The binder covers a patch of strands, loops and helix on a ketosteroid isomerase homolog from Alphaproteobacteria, where hydrophobic side chains lie among polar and charged ones. It is a nanobody, and both chains are numbered sequentially rather than by an antibody scheme. All structures and binding effects here are computed, not measured.

Target: MSDIAELEAAENARCNALMNNDVDGLAAMLADDLAHVHLNGNVDGKDAYLAGVRDRFRFLSVRRDNLQIRVIGDTAVMIGDLIQQTRTLETNTDFDIKAVTTQVWARQNGKWTLNTCHNALPA

Starting binder: QVQLVESGGGLVQAGGSLRLSCAASGSISSINLMGWYRQAPGKQRELVATILLGVITKYADSVKGRFTISRDNAKNTVYLQMNSLKPEDTAVYYCRHVGLGIVSDSDYWGQGTQVTVSS

The predicted pose of the binder on its target:
């Protein structure tokens, strides 16, 4: 399987883990030093991000479109559209979210893990 | 703890505009949901507009295209710009703040501000 095909499969698995609220599966795909940048610029580490997925949000749909992937040795940059519907659990309110999302993946011990996920509002 | 202070209500003719403000102070989570709800006499409180993370908005169908919610993060203030007001918009408008970070149970309401739209 090519690096591009592996990275596409990894991102698809990450989106499925979110939609299925599979927190343990998601944690296995994330680097221990993950940086997750929210649309407001707030940055969560791995534990804070996972706590949000577990306790605060449900991901009703998650889709990536128009992905462009560049592989540079054991690092990959993935950029594309993020289209998702997210529920805030405390308020039971659904939000339709569109972003341009950049991800940095790192290959460690033959496995791609997500190191950085940066969400920006579309232009 | 979060304190919410609403302002900007009043009496206005149909077709007019008002701007509501809600200033939040205290222990404000960087991941939060703020919004406006309204309650007309004899009716249940309903969502009007809400803003997640200060950027992602949602509106009730009855106000879509007429109302705009926004947030000034430097002042921890949420605004509701209400244009093309109708008599059915008459209600007490309440500000709500919900913290969505690691610390749970931070759901706060303001005291409300009256909006009256005359025909």
């Amino acid at each position: 399987m090519s690096d591009i095909a592996e990275l596409e499969a990894a991102e698809n698995a990450r989106c499925n883990a979110l939609m299925n609220n599979d927190v343990d599966g998601l944690a296995a795909m994330l680097a221990d030093d993950l940086a997750h940048v929210h649309l407001n610029g707030n940055v969560d580490g791995k534990d804070a991000y996972l706590a949000g997925v577990r306790d605060r949000f449900r991901f009703l749909s998650v889709r990536r479109d128009n992905l462009q992937i560049r592989v540079i040795g054991d690092t990959a940059v993935m950029i594309g559209d993020l289209i998702q519907q997210t529920r805030t659990l405390e308020t039971n309110t659904d939000f339709d979210i569109k972003a341009v999302t950049t991800q940095v993946w790192a290959r460690q011990n033959g496995k791609w893990t997500l190191n950085t996920c940066h969400n920006a509002l579309p232009a | 703890q979060v304190q919410l202070v609403e302002s900007g209500g009043g009496l206005v003719q149909a077709g007019g505009s008002l701007r509501l403000s809600c200033a939040a102070s205290g222990s404000i989570s960087s991941i939060n949901l703020m919004g406006w709800y309204r309650q007309a006499p004899g009716k249940q409180r309903e969502l009007v507009a809400t803003i997640l993370l200060g950027v992602i908005t949602k509106y009730a169908d009855s106000v879509k295209g007429r109302f705009t919610i926004s947030r000034d993060n430097a002042k921890n203030t949420v605004y509701l710009q209400m244009n093309s007001l109708k008599p059915e918009d008459t209600a007490v408008y309440y500000c709500r703040h919900v913290g969505l970070g690691i610390v749970s149970d931070s759901d706060y309401w303001g005291q409300g501000t009256q909006v009256t739209v005359s025909s």

Each candidate carries mutations in the binder and is compared with the parent, the best design so far.

Q: Does L33H/L52V improve predicted affinity for the target?

A: No, predicted affinity drops sharply. L33 in CDR1 and L52 in CDR2 both rest against target F95, with T91 and T88 alongside, and the candidate has no reliable pose. A polar ring and a shorter side chain may spoil this hydrophobic packing, but their effects cannot be separated.

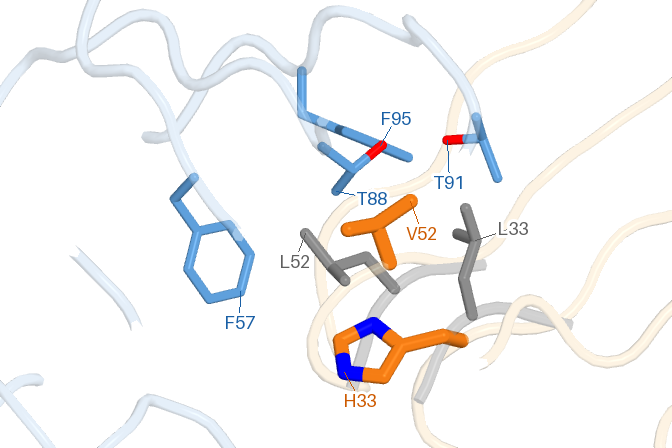
L33H/L52V laid onto the parent's pose near target F57, T88, T91 and F95, with old side chains gray, new ones orange and target residues blue. Throughout, dashed lines are the polar contacts of just the one model drawn; the text goes by what most predictions agree on, which may be fewer bonds.

Q: Does L100I raise, lower or preserve predicted binding?

A: It lowers it. L100 in CDR3 packs against target F57 while its backbone hydrogen-bonds to target R56. With isoleucine, the model cannot place the binder confidently. Branching next to the backbone may disturb this fit despite the similar hydrophobicity.

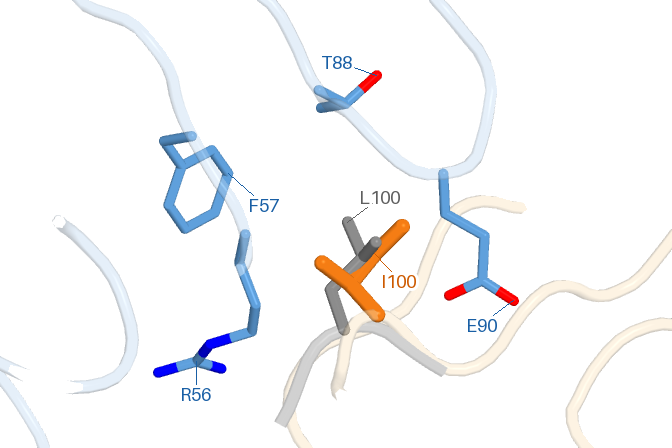
L100I beside target R56, F57, T88 and E90.

Q: If S30I were made, would predicted binding suffer?

A: Yes, it would. S30 in CDR1 hydrogen-bonds to target N42 and, through its backbone, to target N40. The isoleucine candidate finds no dependable pose, perhaps because a bulky hydrophobic group crowds this polar spot.

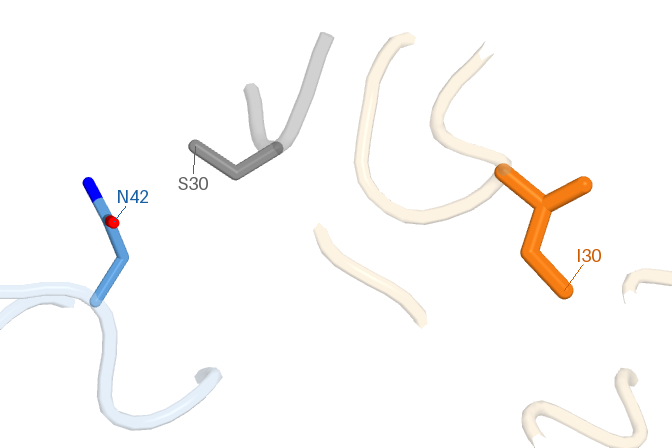
S30I laid onto the parent's pose near target N42.

Q: Is the L53R candidate expected to bind worse?

A: Yes, much worse. L53 in CDR2 lies against N40 in a target loop, and arginine leaves the pose uncertain. A charge is probably costly to bury here.

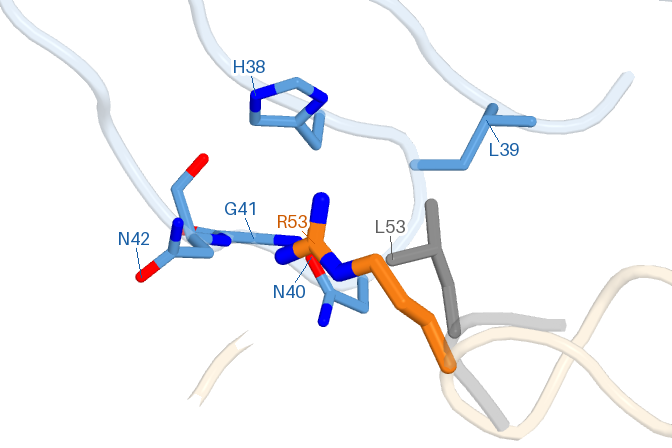
L53R laid onto the parent's pose near target H38, L39, N40, G41 and N42.

Q: Is predicted binding impaired by D107S?

A: Not at all; it is enhanced. D107 in CDR3 sits close to target E90, another negative charge. Neutral serine only grazes E90, so relief of repulsion is the likely benefit. This candidate becomes the parent.

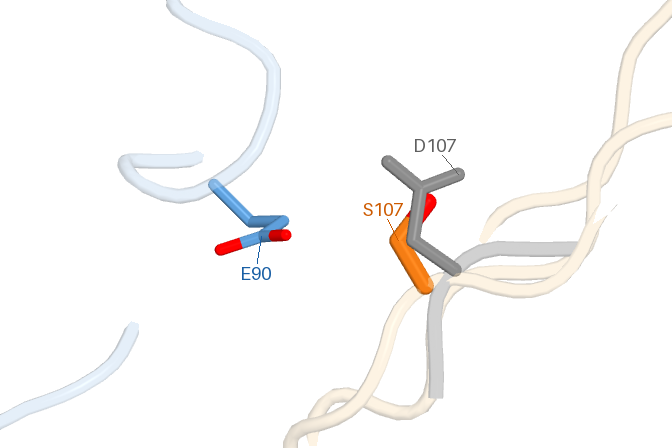
D107S beside target E90.

Q: Where does L53F stand relative to the parent in predicted binding?

A: About level. Phenylalanine keeps leucine's contact with target N40 and also reaches target F57, while binder L100 gains packing against target R56. The ring evidently fits, but the added contacts bring no clear advantage, and the parent stays.

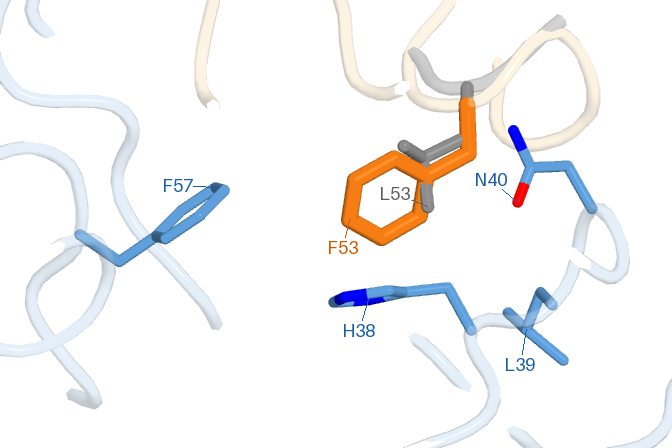
L53F beside target H38, L39, N40 and F57.

Q: Does L52S improve computed affinity?

A: No, it falls steeply. L52 packs against target F95, whereas the serine candidate has no trustworthy pose. A small polar side chain probably leaves that aromatic ring poorly covered.

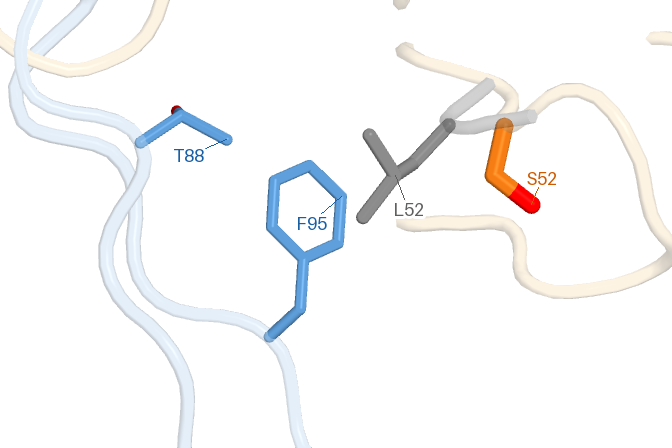
L52S laid onto the parent's pose near target T88 and F95.

Q: Does D105G raise, lower or preserve modelled binding?

A: It roughly preserves it. D105 in CDR3 lies against target R56 and forms a salt bridge with it, while glycine makes no lasting contact. The bridge seems dispensable, perhaps because water competes for the charges. The parent is unchanged.

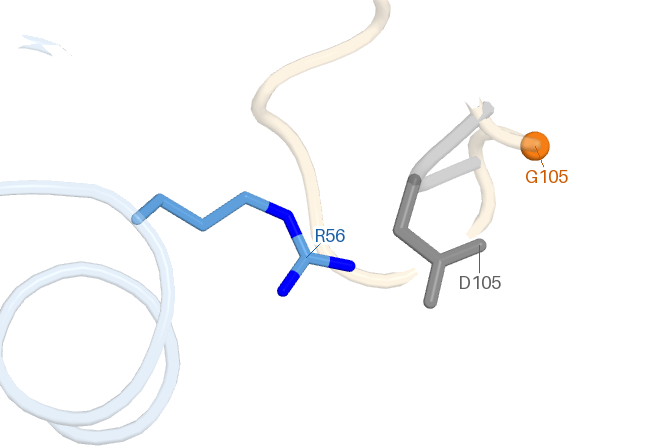
D105G beside target R56.

Q: If L33M were made, would predicted binding suffer?

A: No, it would hold about steady. Methionine retains leucine's packing against target T88, T91 and F95 and extends to T93. The position appears to accept either hydrophobic side chain, and the parent keeps leucine.

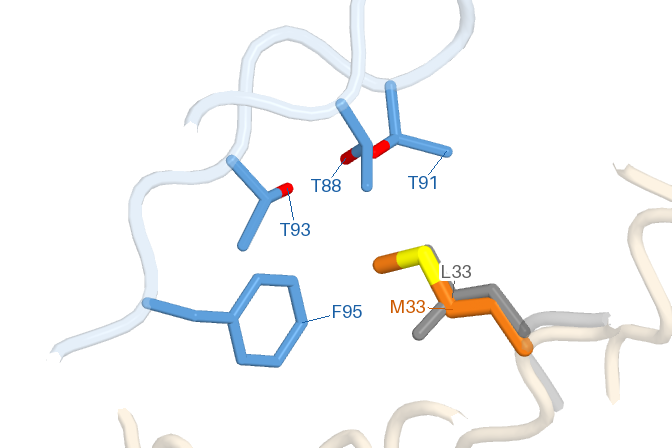
L33M beside target T88, T91, T93 and F95.

Q: Is the N32D/L53F candidate expected to bind worse?

A: No, better. F53 again adds target F57 to the contact with target N40, while position 32 in CDR1 makes no stable target contact as either residue. L53F alone was level with this same parent, which points to N32D or to the combination, though the contacts do not show why. Both mutations are carried forward.

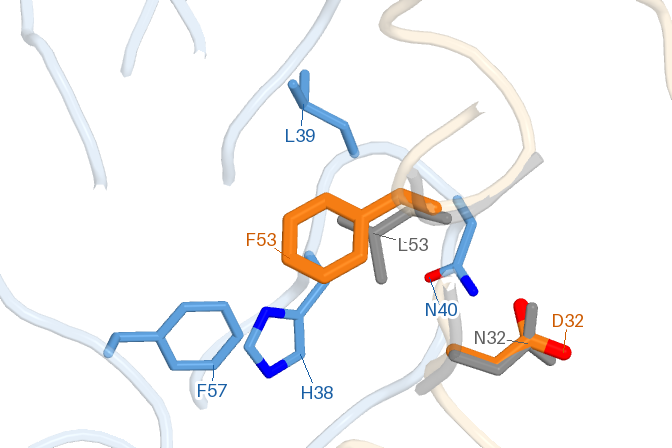
N32D/L53F, with target H38, L39, N40 and F57 drawn.

Q: Is predicted binding impaired by L52M?

A: Yes, severely. Replacing the leucine that rests on target F95 again leaves no reliable pose. Methionine is hydrophobic too, so this result and L52S together suggest that the site needs leucine's shape as well as its nonpolar character.

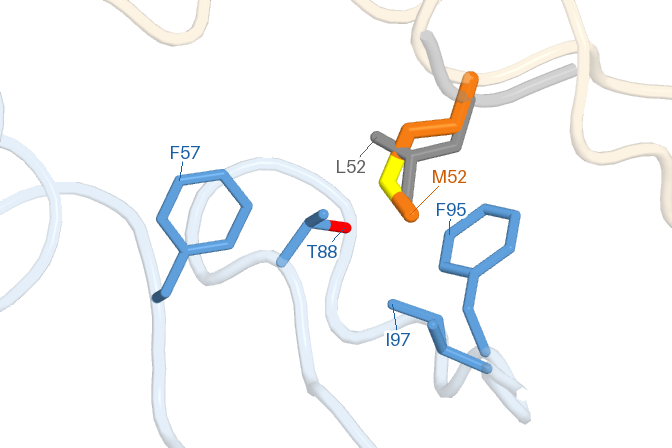
L52M beside target F57, T88, F95 and I97.

Q: Where does G101A stand relative to the parent in predicted binding?

A: Behind it. The backbone of G101 in CDR3 hydrogen-bonds to target R56, but alanine keeps no steady contact. In CDR1, S30 gains a backbone hydrogen bond to target N42 and I31 loses its packing against that residue. CDR3 may need a backbone conformation that glycine adopts more easily.

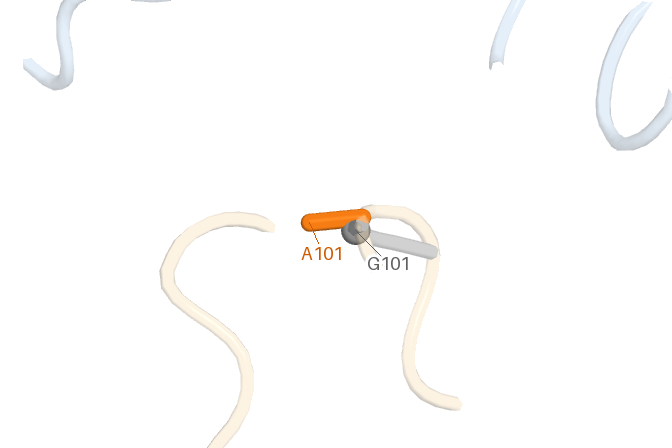
G101A, with no target residue close enough to be drawn.

Q: Does S30G improve predicted affinity?

A: Yes, it improves. Glycine keeps the backbone hydrogen bond to target N40 and gives up serine's bond to target N42. Lost contact alone does not explain a gain, but together with S30I it suggests that small size or flexibility matters more here than the hydroxyl. This candidate becomes the parent.

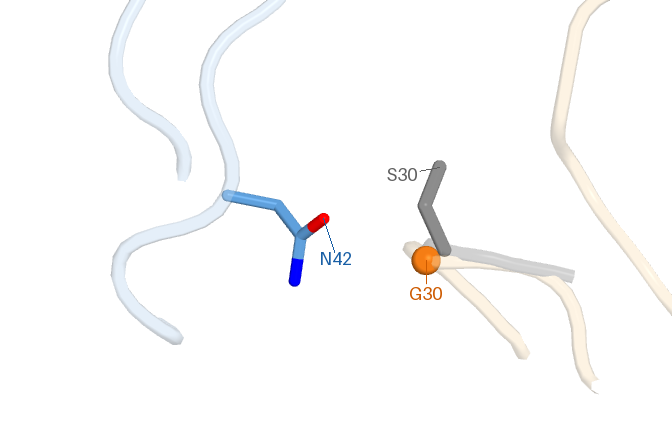
S30G beside target N42.

Q: Does I31F raise, lower or preserve computed binding?

A: It lowers it greatly. I31 in CDR1 nestles against target H38, N42 and F57, and phenylalanine holds none of these contacts, although binder F53 now touches H38. The ring is probably too large for the space that isoleucine fills.

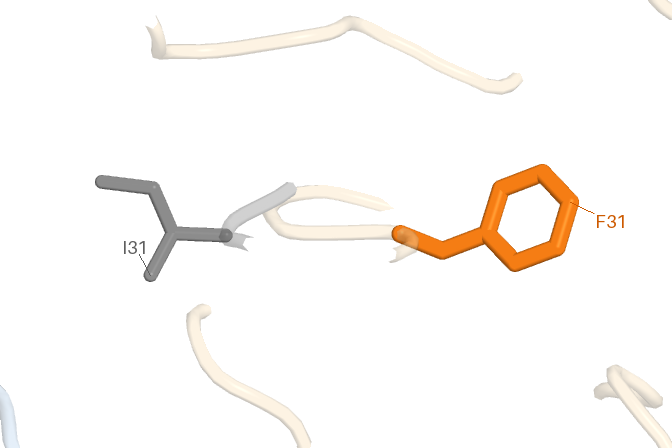
I31F with the parent laid onto the candidate's pose, and no target residue close enough to be drawn.

Q: If V103D were made, would predicted binding suffer?

A: No, it would improve. Neither valine nor aspartate at this CDR3 position touches the target consistently, but neighboring S104 gains a backbone hydrogen bond to target R56. The effect may be indirect, through a change in the loop's shape. The mutation is kept.

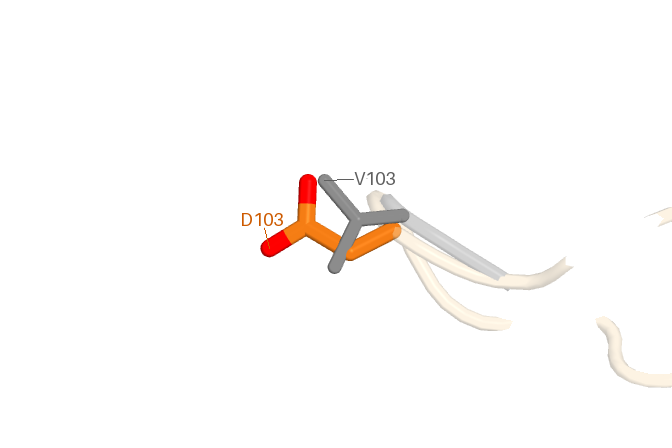
V103D, with no target residue close enough to be drawn.

That candidate, S30G/N32D/L53F/V103D/D107S, is the best overall. It has a confidently modelled interface and is predicted to bind far better than the starting binder.

Final binder: QVQLVESGGGLVQAGGSLRLSCAASGSISGIDLMGWYRQAPGKQRELVATILFGVITKYADSVKGRFTISRDNAKNTVYLQMNSLKPEDTAVYYCRHVGLGIDSDSSYWGQGTQVTVSS

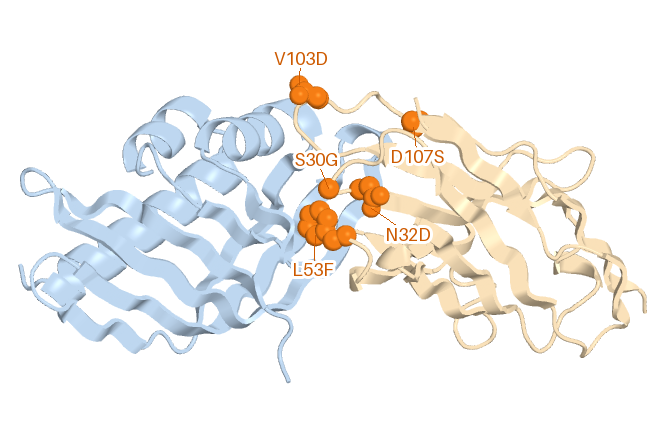
The final complex, with the target pale blue, the binder pale orange and side chains that differ from the start shown as orange spheres.

The predictions favor close hydrophobic packing around target F95, supplied by binder L33, T50, L52 and I56, with K58 alongside. Position 52 favors leucine over serine or methionine, while position 33 also accepts methionine. Target F57 is covered by binder L100 and F53. Isoleucine is disfavored at 100, and 53 takes leucine or phenylalanine but not arginine.

Near target H38, N40 and N42, the predictions favor glycine at binder position 30 and isoleucine at 31, and penalize the bulkier replacements tried. Target R56 is held by the backbones of binder G101 and S104, and keeping that glycine appears to matter more than a salt bridge from D105. Beside target E90, a negative charge is best avoided: in the final model, binder S107 hydrogen-bonds to it and binder R96 forms a salt bridge. The favored design also carries aspartates at 32 and 103, although neither makes steady contact with the target.